The target was the peptidyl-prolyl cis-trans isomerase Mip from Coxiella burnetii.

Target sequence: ATPLKTEQDKLSYSMGVMTGKAFRKHDIKIDPQTFSMGLSDAYLGKETQMTEAEMRQTLQQFEKQSLQKMQHKMKQTAQQNAEKSRAFLTANKNKPGVKTLANGLQYKVLQAGQGQSPTLNDEVTVNYEGRLINGTVFDSSYKRGQPATFPLKSVIKGWQEALTRMKPGAIWEIYVPPQLAYGEQGAPGVIGPNEALIFKVNLISVKKK

Starting minibinder sequence: DEELKDQLLYFLMKVKVKVRDLLEEEGKTPEEVFKILKEEIKKMPIPNKESYIDQVKAIVDIVANNLNGYLLYFYLIIWVDSL

The two are predicted to dock like this:
Amino acid sequence: ATPLKTEQDKLSYSMGVMTGKAFRKHDIKIDPQTFSMGLSDAYLGKETQMTEAEMRQTLQQFEKQSLQKMQHKMKQTAQQNAEKSRAFLTANKNKPGVKTLANGLQYKVLQAGQGQSPTLNDEVTVNYEGRLINGTVFDSSYKRGQPATFPLKSVIKGWQEALTRMKPGAIWEIYVPPQLAYGEQGAPGVIGPNEALIFKVNLISVKKK
Amino acid sequence: DEELKDQLLYFLMKVKVKVRDLLEEEGKTPEEVFKILKEEIKKMPIPNKESYIDQVKAIVDIVANNLNGYLLYFYLIIWVDSL
Repeated sequence: ATPLKTEQDKLSYSMGVMTGKAFRKHDIKIDPQTFSMGLSDAYLGKETQMTEAEMRQTLQQFEKQSLQKMQHKMKQTAQQNAEKSRAFLTANKNKPGVKTLANGLQYKVLQAGQGQSPTLNDEVTVNYEGRLINGTVFDSSYKRGQPATFPLKSVIKGWQEALTRMKPGAIWEIYVPPQLAYGEQGAPGVIGPNEALIFKVNLISVKKK
Repeated sequence: DEELKDQLLYFLMKVKVKVRDLLEEEGKTPEEVFKILKEEIKKMPIPNKESYIDQVKAIVDIVANNLNGYLLYFYLIIWVDSL
């Protein structure tokens, strides 16, 4: 192998290594010599050895195959997460102070409130922290430094169920099954498919409509 | 968090394919495509919709210019891995 002498050599090699690692990690099967030939031809302004239409068709076929493989993996993840979520909720159901509603929402009252609970037509102002069952925090009004206000119609079903039973000043910890949260789709990059969620919700005030 | 990165990549790739199909096979303008996808995101029960809407806008713009449209898959892989 040729020694890496110039800064241009080091940059070129570094970019090649980073690209190669990404391809390997994602099981993208390429021939490095053929890949380098396409890079060199385009970089040096030479005529390519395939037409634009041929390259487009090849890349589209690869893209479709890659997307199908990703979909299969996502379905496997969704099934695994569903099992983990069910196991968590089954165990959590039996913990002291935890109550379970008919729809599967579980909750624990940390602080009772007073007054009238909101209805679905109302807006609520809350402080909250949401986390995955592994403990990862995915959302927090405390991190943003102020309470959040939501129309109850716009929040996930698990929140609708909890907040319409809470009174102002209440603090509940709620354990939301996936079907009352983000379901099989999840929230890409933030909440995986079929994840049960844990929220600590402090109902600060209600704006009646 | 590797599972979350895989999920995000899958979502962005589905958006990319849909953008291409709407532009090329249905003949829609980039503005029409963005409007369609923005409305779809608004219907999703997810947090931080503005971030996803921004990502969709970027994908529409890249694919519409045809520049790097097919290379976008490889860029998404590298970008998501860097998160």

All structures and binding effects described here were computed, not measured.

## Mutant 1

Together, D21→K, I46→W and F74→I were predicted to strengthen binding. In a binder loop, I46 had touched target Y182 and A187. The larger tryptophan also reached target Q185 and P188 and hydrogen-bonded to the G186 backbone, while neighbouring binder P45 engaged target I156 and Y182. Binder position 74 kept target F23 but lost I28 and F62, and position 21 had no steady contact before or after. The tryptophan seemed the likeliest contributor, although it was not isolated here. This mutant became the working design.

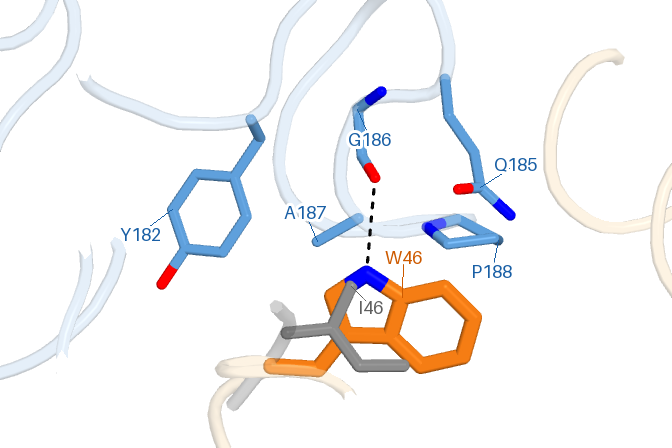
I46→W beside target Y182, Q185, G186, A187 and P188, with the old side chain gray, the new one orange and target residues blue. These views use one predicted model apiece and draw its polar contacts as dashes; only those that persist from model to model count as bonds in the text.

## Mutant 2

With E2→Q, Q7→T and L23→I, predicted binding was essentially unchanged. Binder position 2 traded its salt bridge with target K25 for a hydrogen bond. Binder Q7 had hydrogen-bonded to the target backbone at Q185, G189 and I191, whereas threonine kept only the G189 bond. Binder position 23 stayed off the interface, and binder E3 gained contacts with target T77 and N81 but approached the like-charged E195. The replacements were not retained.

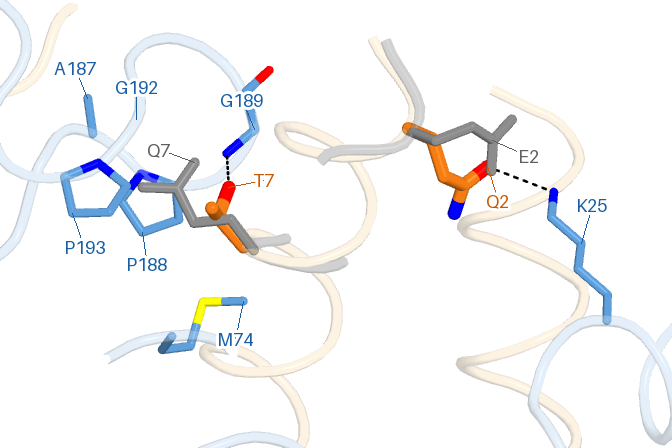
Q7→T and E2→Q, with target residues including K25, M74, P188 and G189.

## Mutant 3

The combination of E3→K, W46→I and D81→S was expected to reduce affinity sharply. Restoring isoleucine left binder position 46 touching only target A187, and binder P45 lost its hold on target I156 and Y182. Serine at binder position 81 preserved a hydrogen bond to target H26 but not the salt bridge with K25. These losses apparently outweighed a new hydrogen bond from binder K3 to target Q80, and the mutant was set aside.

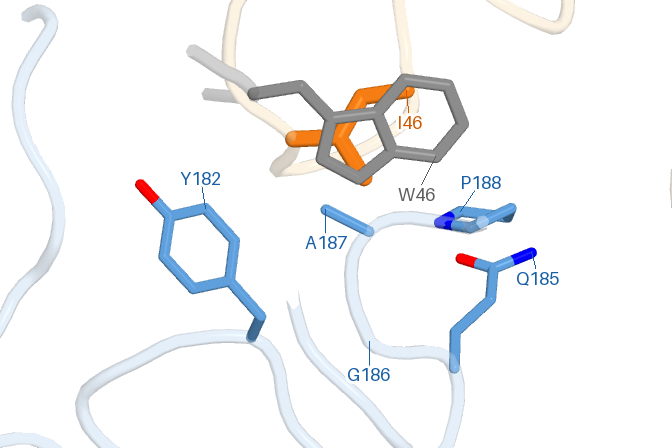
W46→I beside target Y182, Q185, G186, A187 and P188.

## Mutant 4

After Q7→I, I78→E and D81→Q, predicted binding was much weaker. Binder I7 lay against target M74 and P193, but its nonpolar side chain could not reproduce glutamine's hydrogen bonds. Binder Q81 only grazed target K25 and H26, and binder E78 scarcely reached target M18 and A22. Losing polar anchors at both ends of the binder sequence probably explained the decline. The working design stayed as it was.

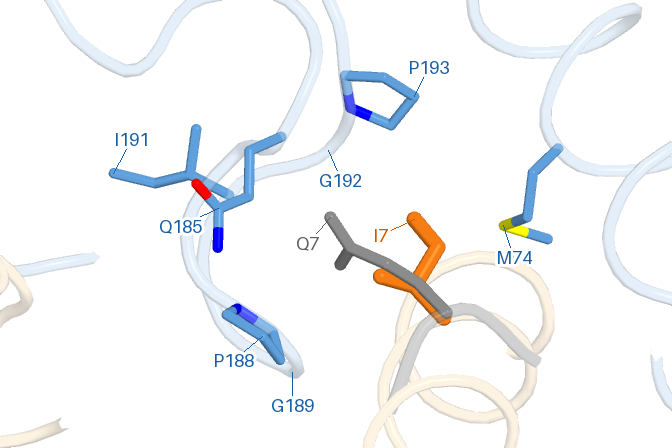
Q7→I, with target residues including M74, Q185, G189, I191 and P193.

## Mutant 5

On its own, Q7→T was predicted to weaken binding and was not kept. The shorter side chain retained target M74 and the G189 backbone bond, but gave up contact with target P188 and the bonds to Q185 and I191. Glutamine's reach therefore appeared important for gripping this target loop. The accompanying replacements in mutant 2 may have offset the same loss.

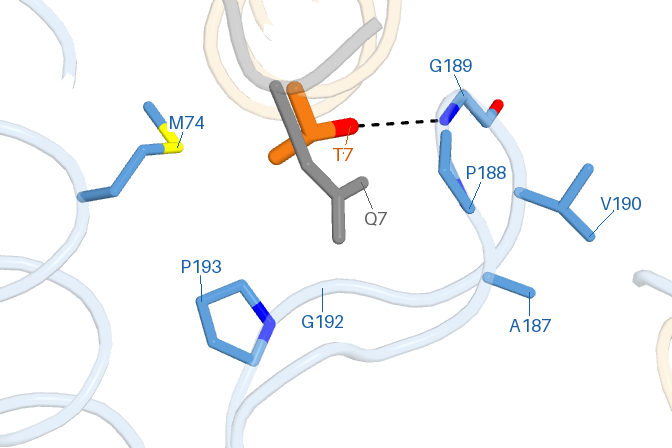
Q7→T, with target residues including M74, P188 and G189.

## Mutant 6

E2→Q, I41→V and I78→F were jointly expected to enhance affinity slightly. Binder I78 had made no steady contact, whereas phenylalanine reached A22 on a target helix, plausibly burying more nonpolar surface. Binder Q2 again formed a hydrogen bond to target K25 in place of the salt bridge, and binder position 41 remained outside the interface. Their contributions could not be separated, and all three entered the working design.

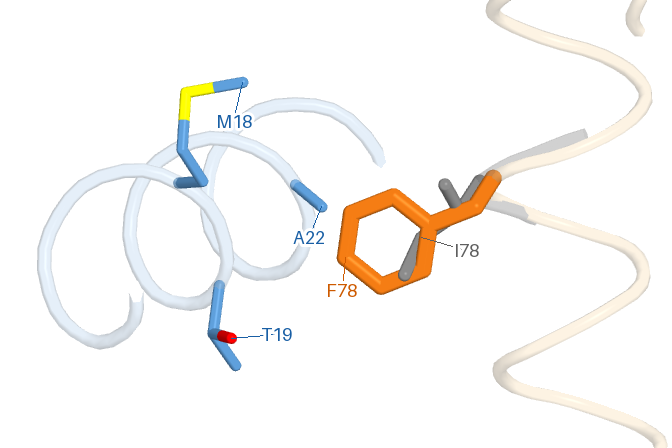
I78→F beside target M18, T19 and A22.

## Mutant 7

Predicted binding was far weaker with L8→M, Y52→S and D81→T. Binder Y52 had rested against target P188 and hydrogen-bonded to its backbone, and the small serine did neither. Binder T81 touched target H26 but lacked aspartate's salt bridge and hydrogen bond. Binder M8 kept target P188 and added G189. The losses at positions 52 and 81 may both have mattered, and none of the replacements was carried forward.

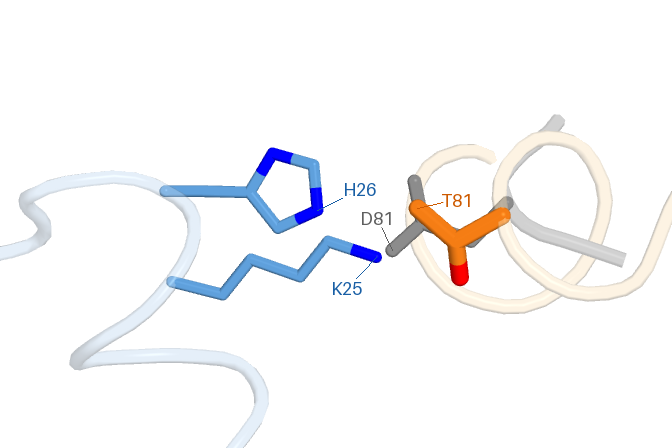
D81→T beside target K25 and H26.

## Mutant 8

The single replacement K16→M was expected to reduce affinity. Lysine had formed a salt bridge with target E63. Methionine, similar in length but uncharged, merely lay against that glutamate, suggesting that the charge mattered more than filling the space. The binder kept K16.

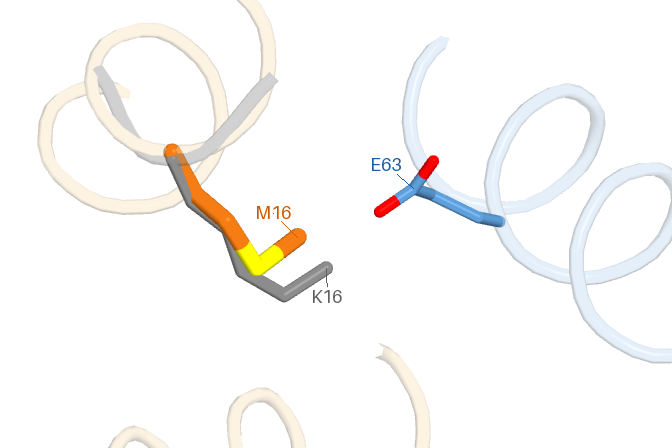
K16→M beside target E63.

## Mutant 9

Combining F11→L, W46→F and D81→E was predicted to weaken binding greatly. Binder L11 still touched target P188, and binder E81 preserved the polar bonds to target K25 and H26. Binder F46 maintained contact with target Y182, A187 and P188 but, lacking tryptophan's ring NH, lost the G186 backbone bond. Binder P45 also lost its contact with target I156 and its backbone bond to target Y182. A loosened binder loop was a plausible, though not isolated, cause. The mutant was discarded.

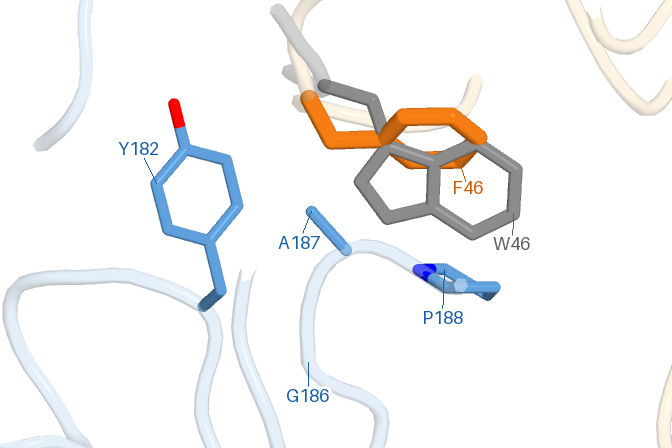
W46→F beside target Y182, G186, A187 and P188.

## Mutant 10

V17→H left predicted binding about the same. Valine had touched target E63 and L67, while histidine touched only L67. Binder R20 lost its salt bridge with target E63 as binder M13 came into contact with that residue. These shifts may have balanced out, and valine was retained.

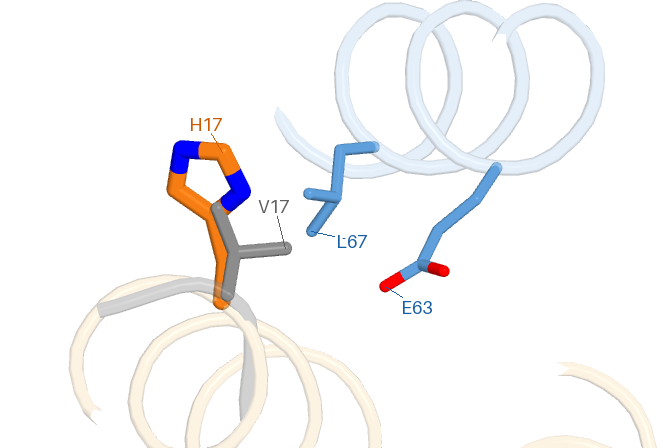
V17→H beside target E63 and L67.

## Mutant 11

With D81→T alone, predicted binding was weaker. Aspartate had formed a salt bridge with target K25 and a hydrogen bond to H26, but neutral threonine only brushed them. This supported a role for the carboxylate and suggested that D81→T accounted for part of the larger decline in mutant 7. Aspartate stayed in the working design.

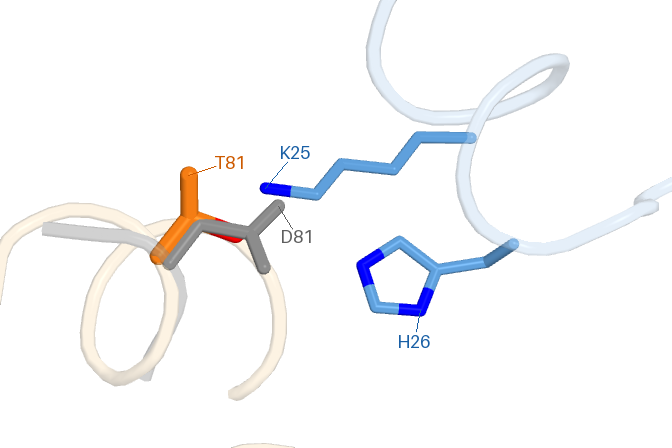
D81→T with target K25 and H26.

## Mutant 12

Y73→Q was predicted to strengthen binding slightly. In the working design, tyrosine had lain against target F62, S66 and M70. Glutamine gave up M70, kept F62 and hydrogen-bonded to S66. A flexible amide may have suited the serine hydroxyl better, although tyrosine had also bonded to it in the starting design, so the contacts offered only a partial explanation. The replacement was adopted.

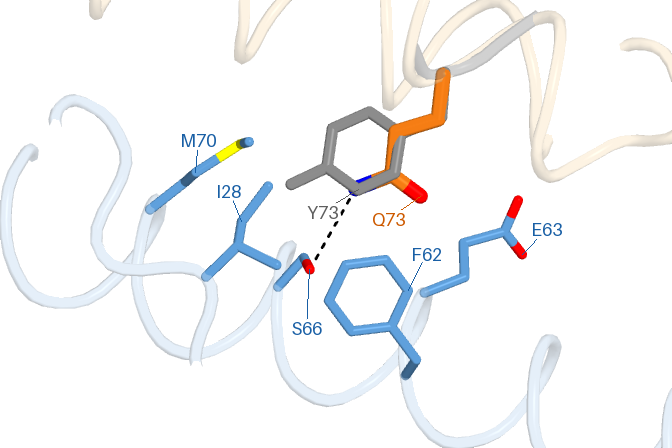
Y73→Q, with target residues including F62, S66 and M70.

## Mutant 13

W46→E was expected to reduce affinity. Glutamate touched target F150 instead of Y182, A187 and P188, and the bond to the target G186 backbone disappeared. Neighbouring binder residues also changed partners, with P45 losing its backbone bond to target Y182. The large indole ring thus appeared to hold the binder loop in position, and tryptophan was kept.

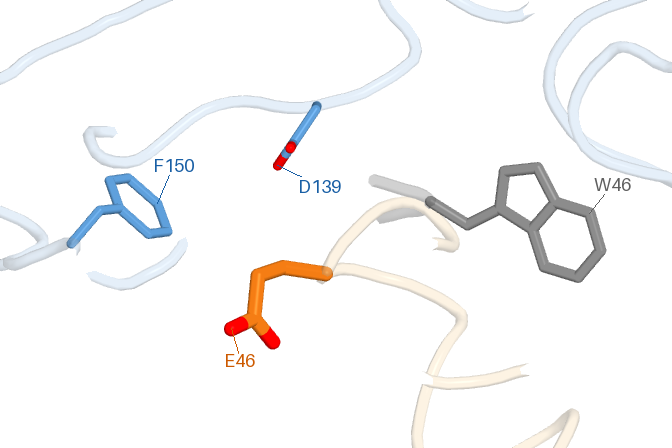
W46→E near target D139 and F150, with the old binder superimposed on the new pose.

## Mutant 14

Predicted binding was slightly stronger with P45→H. Proline had touched target I156 and Y182. Histidine instead lay against target S154 and V155 and hydrogen-bonded to the S154 backbone, while its own backbone remained bonded to target Y182. Nearby, binder W46 gained contact with target Q185, and binder P47 with target F138. The added hydrogen bond, which a proline side chain cannot make, may have helped. Histidine joined the working design.

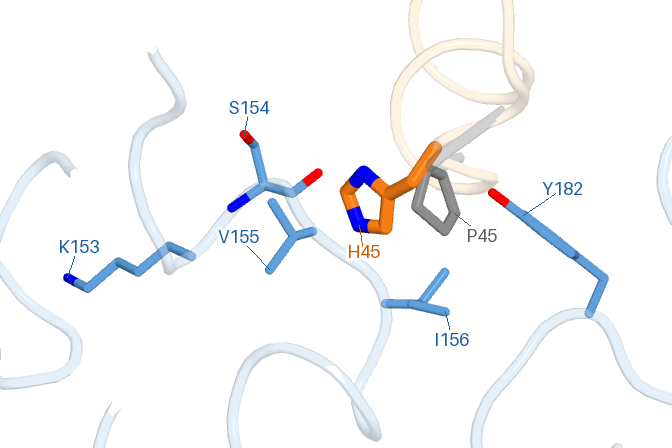
P45→H beside target K153, S154, V155, I156 and Y182.

## Mutant 15

D81→W was predicted to weaken binding. Tryptophan leaned on target K25 but formed neither the salt bridge nor the hydrogen bond to target H26, and binder Q2 also lost its bond to target K25. Bulk appeared to be no substitute for negative charge here, and the replacement was dropped.

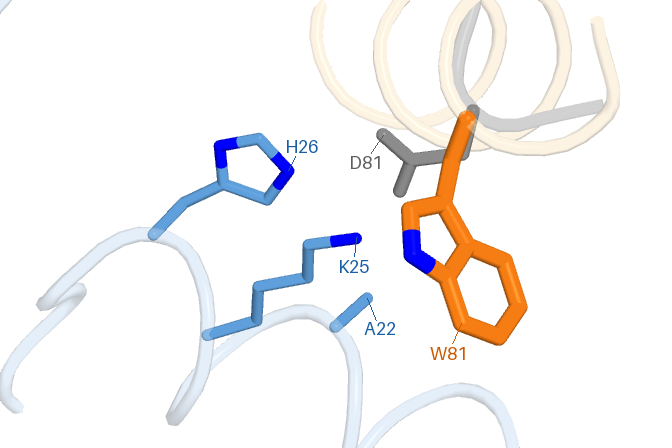
D81→W beside target A22, K25 and H26.

## Final design and target preferences

Mutant 14 was the best design overall, carrying E2→Q, D21→K, I41→V, P45→H, I46→W, Y73→Q, F74→I and I78→F. Its predicted binding was far stronger than that of the starting design, and its interface was modelled with confidence.

Final sequence: DQELKDQLLYFLMKVKVKVRKLLEEEGKTPEEVFKILKEEVKKMHWPNKESYIDQVKAIVDIVANNLNGYLLQIYLIFWVDSL

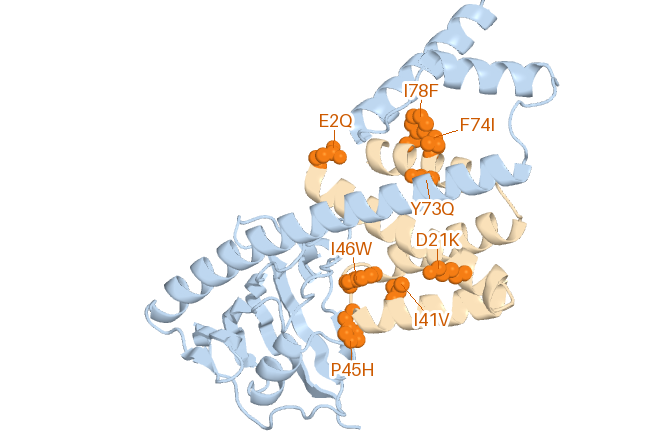
The final complex, with the target pale blue, the binder pale orange and side chains that differ from the start as orange spheres.

Along the target loop spanning Y182 to I191, the predictions favored side chains that combined close packing with hydrogen bonds to the backbone: binder Q7, W46 and probably Y52, which was changed only in combination. On the target helices they favored complementary charges, with binder K16 facing target E63 and binder D81 facing target K25 and H26. Binder H45 and Q73 brought slight predicted gains as hydrogen-bond partners for target S154 and S66.

Nonpolar contacts completed the modelled interface, including binder L4 with target V190 and I191, binder Y10 and M13 with target L67 and M70, and binder F78 with target M18, T19 and A22, although none was tested individually. The predictions argued against shortening binder Q7, exchanging the W46 indole for an acidic side chain, or removing the charge from K16 or D81.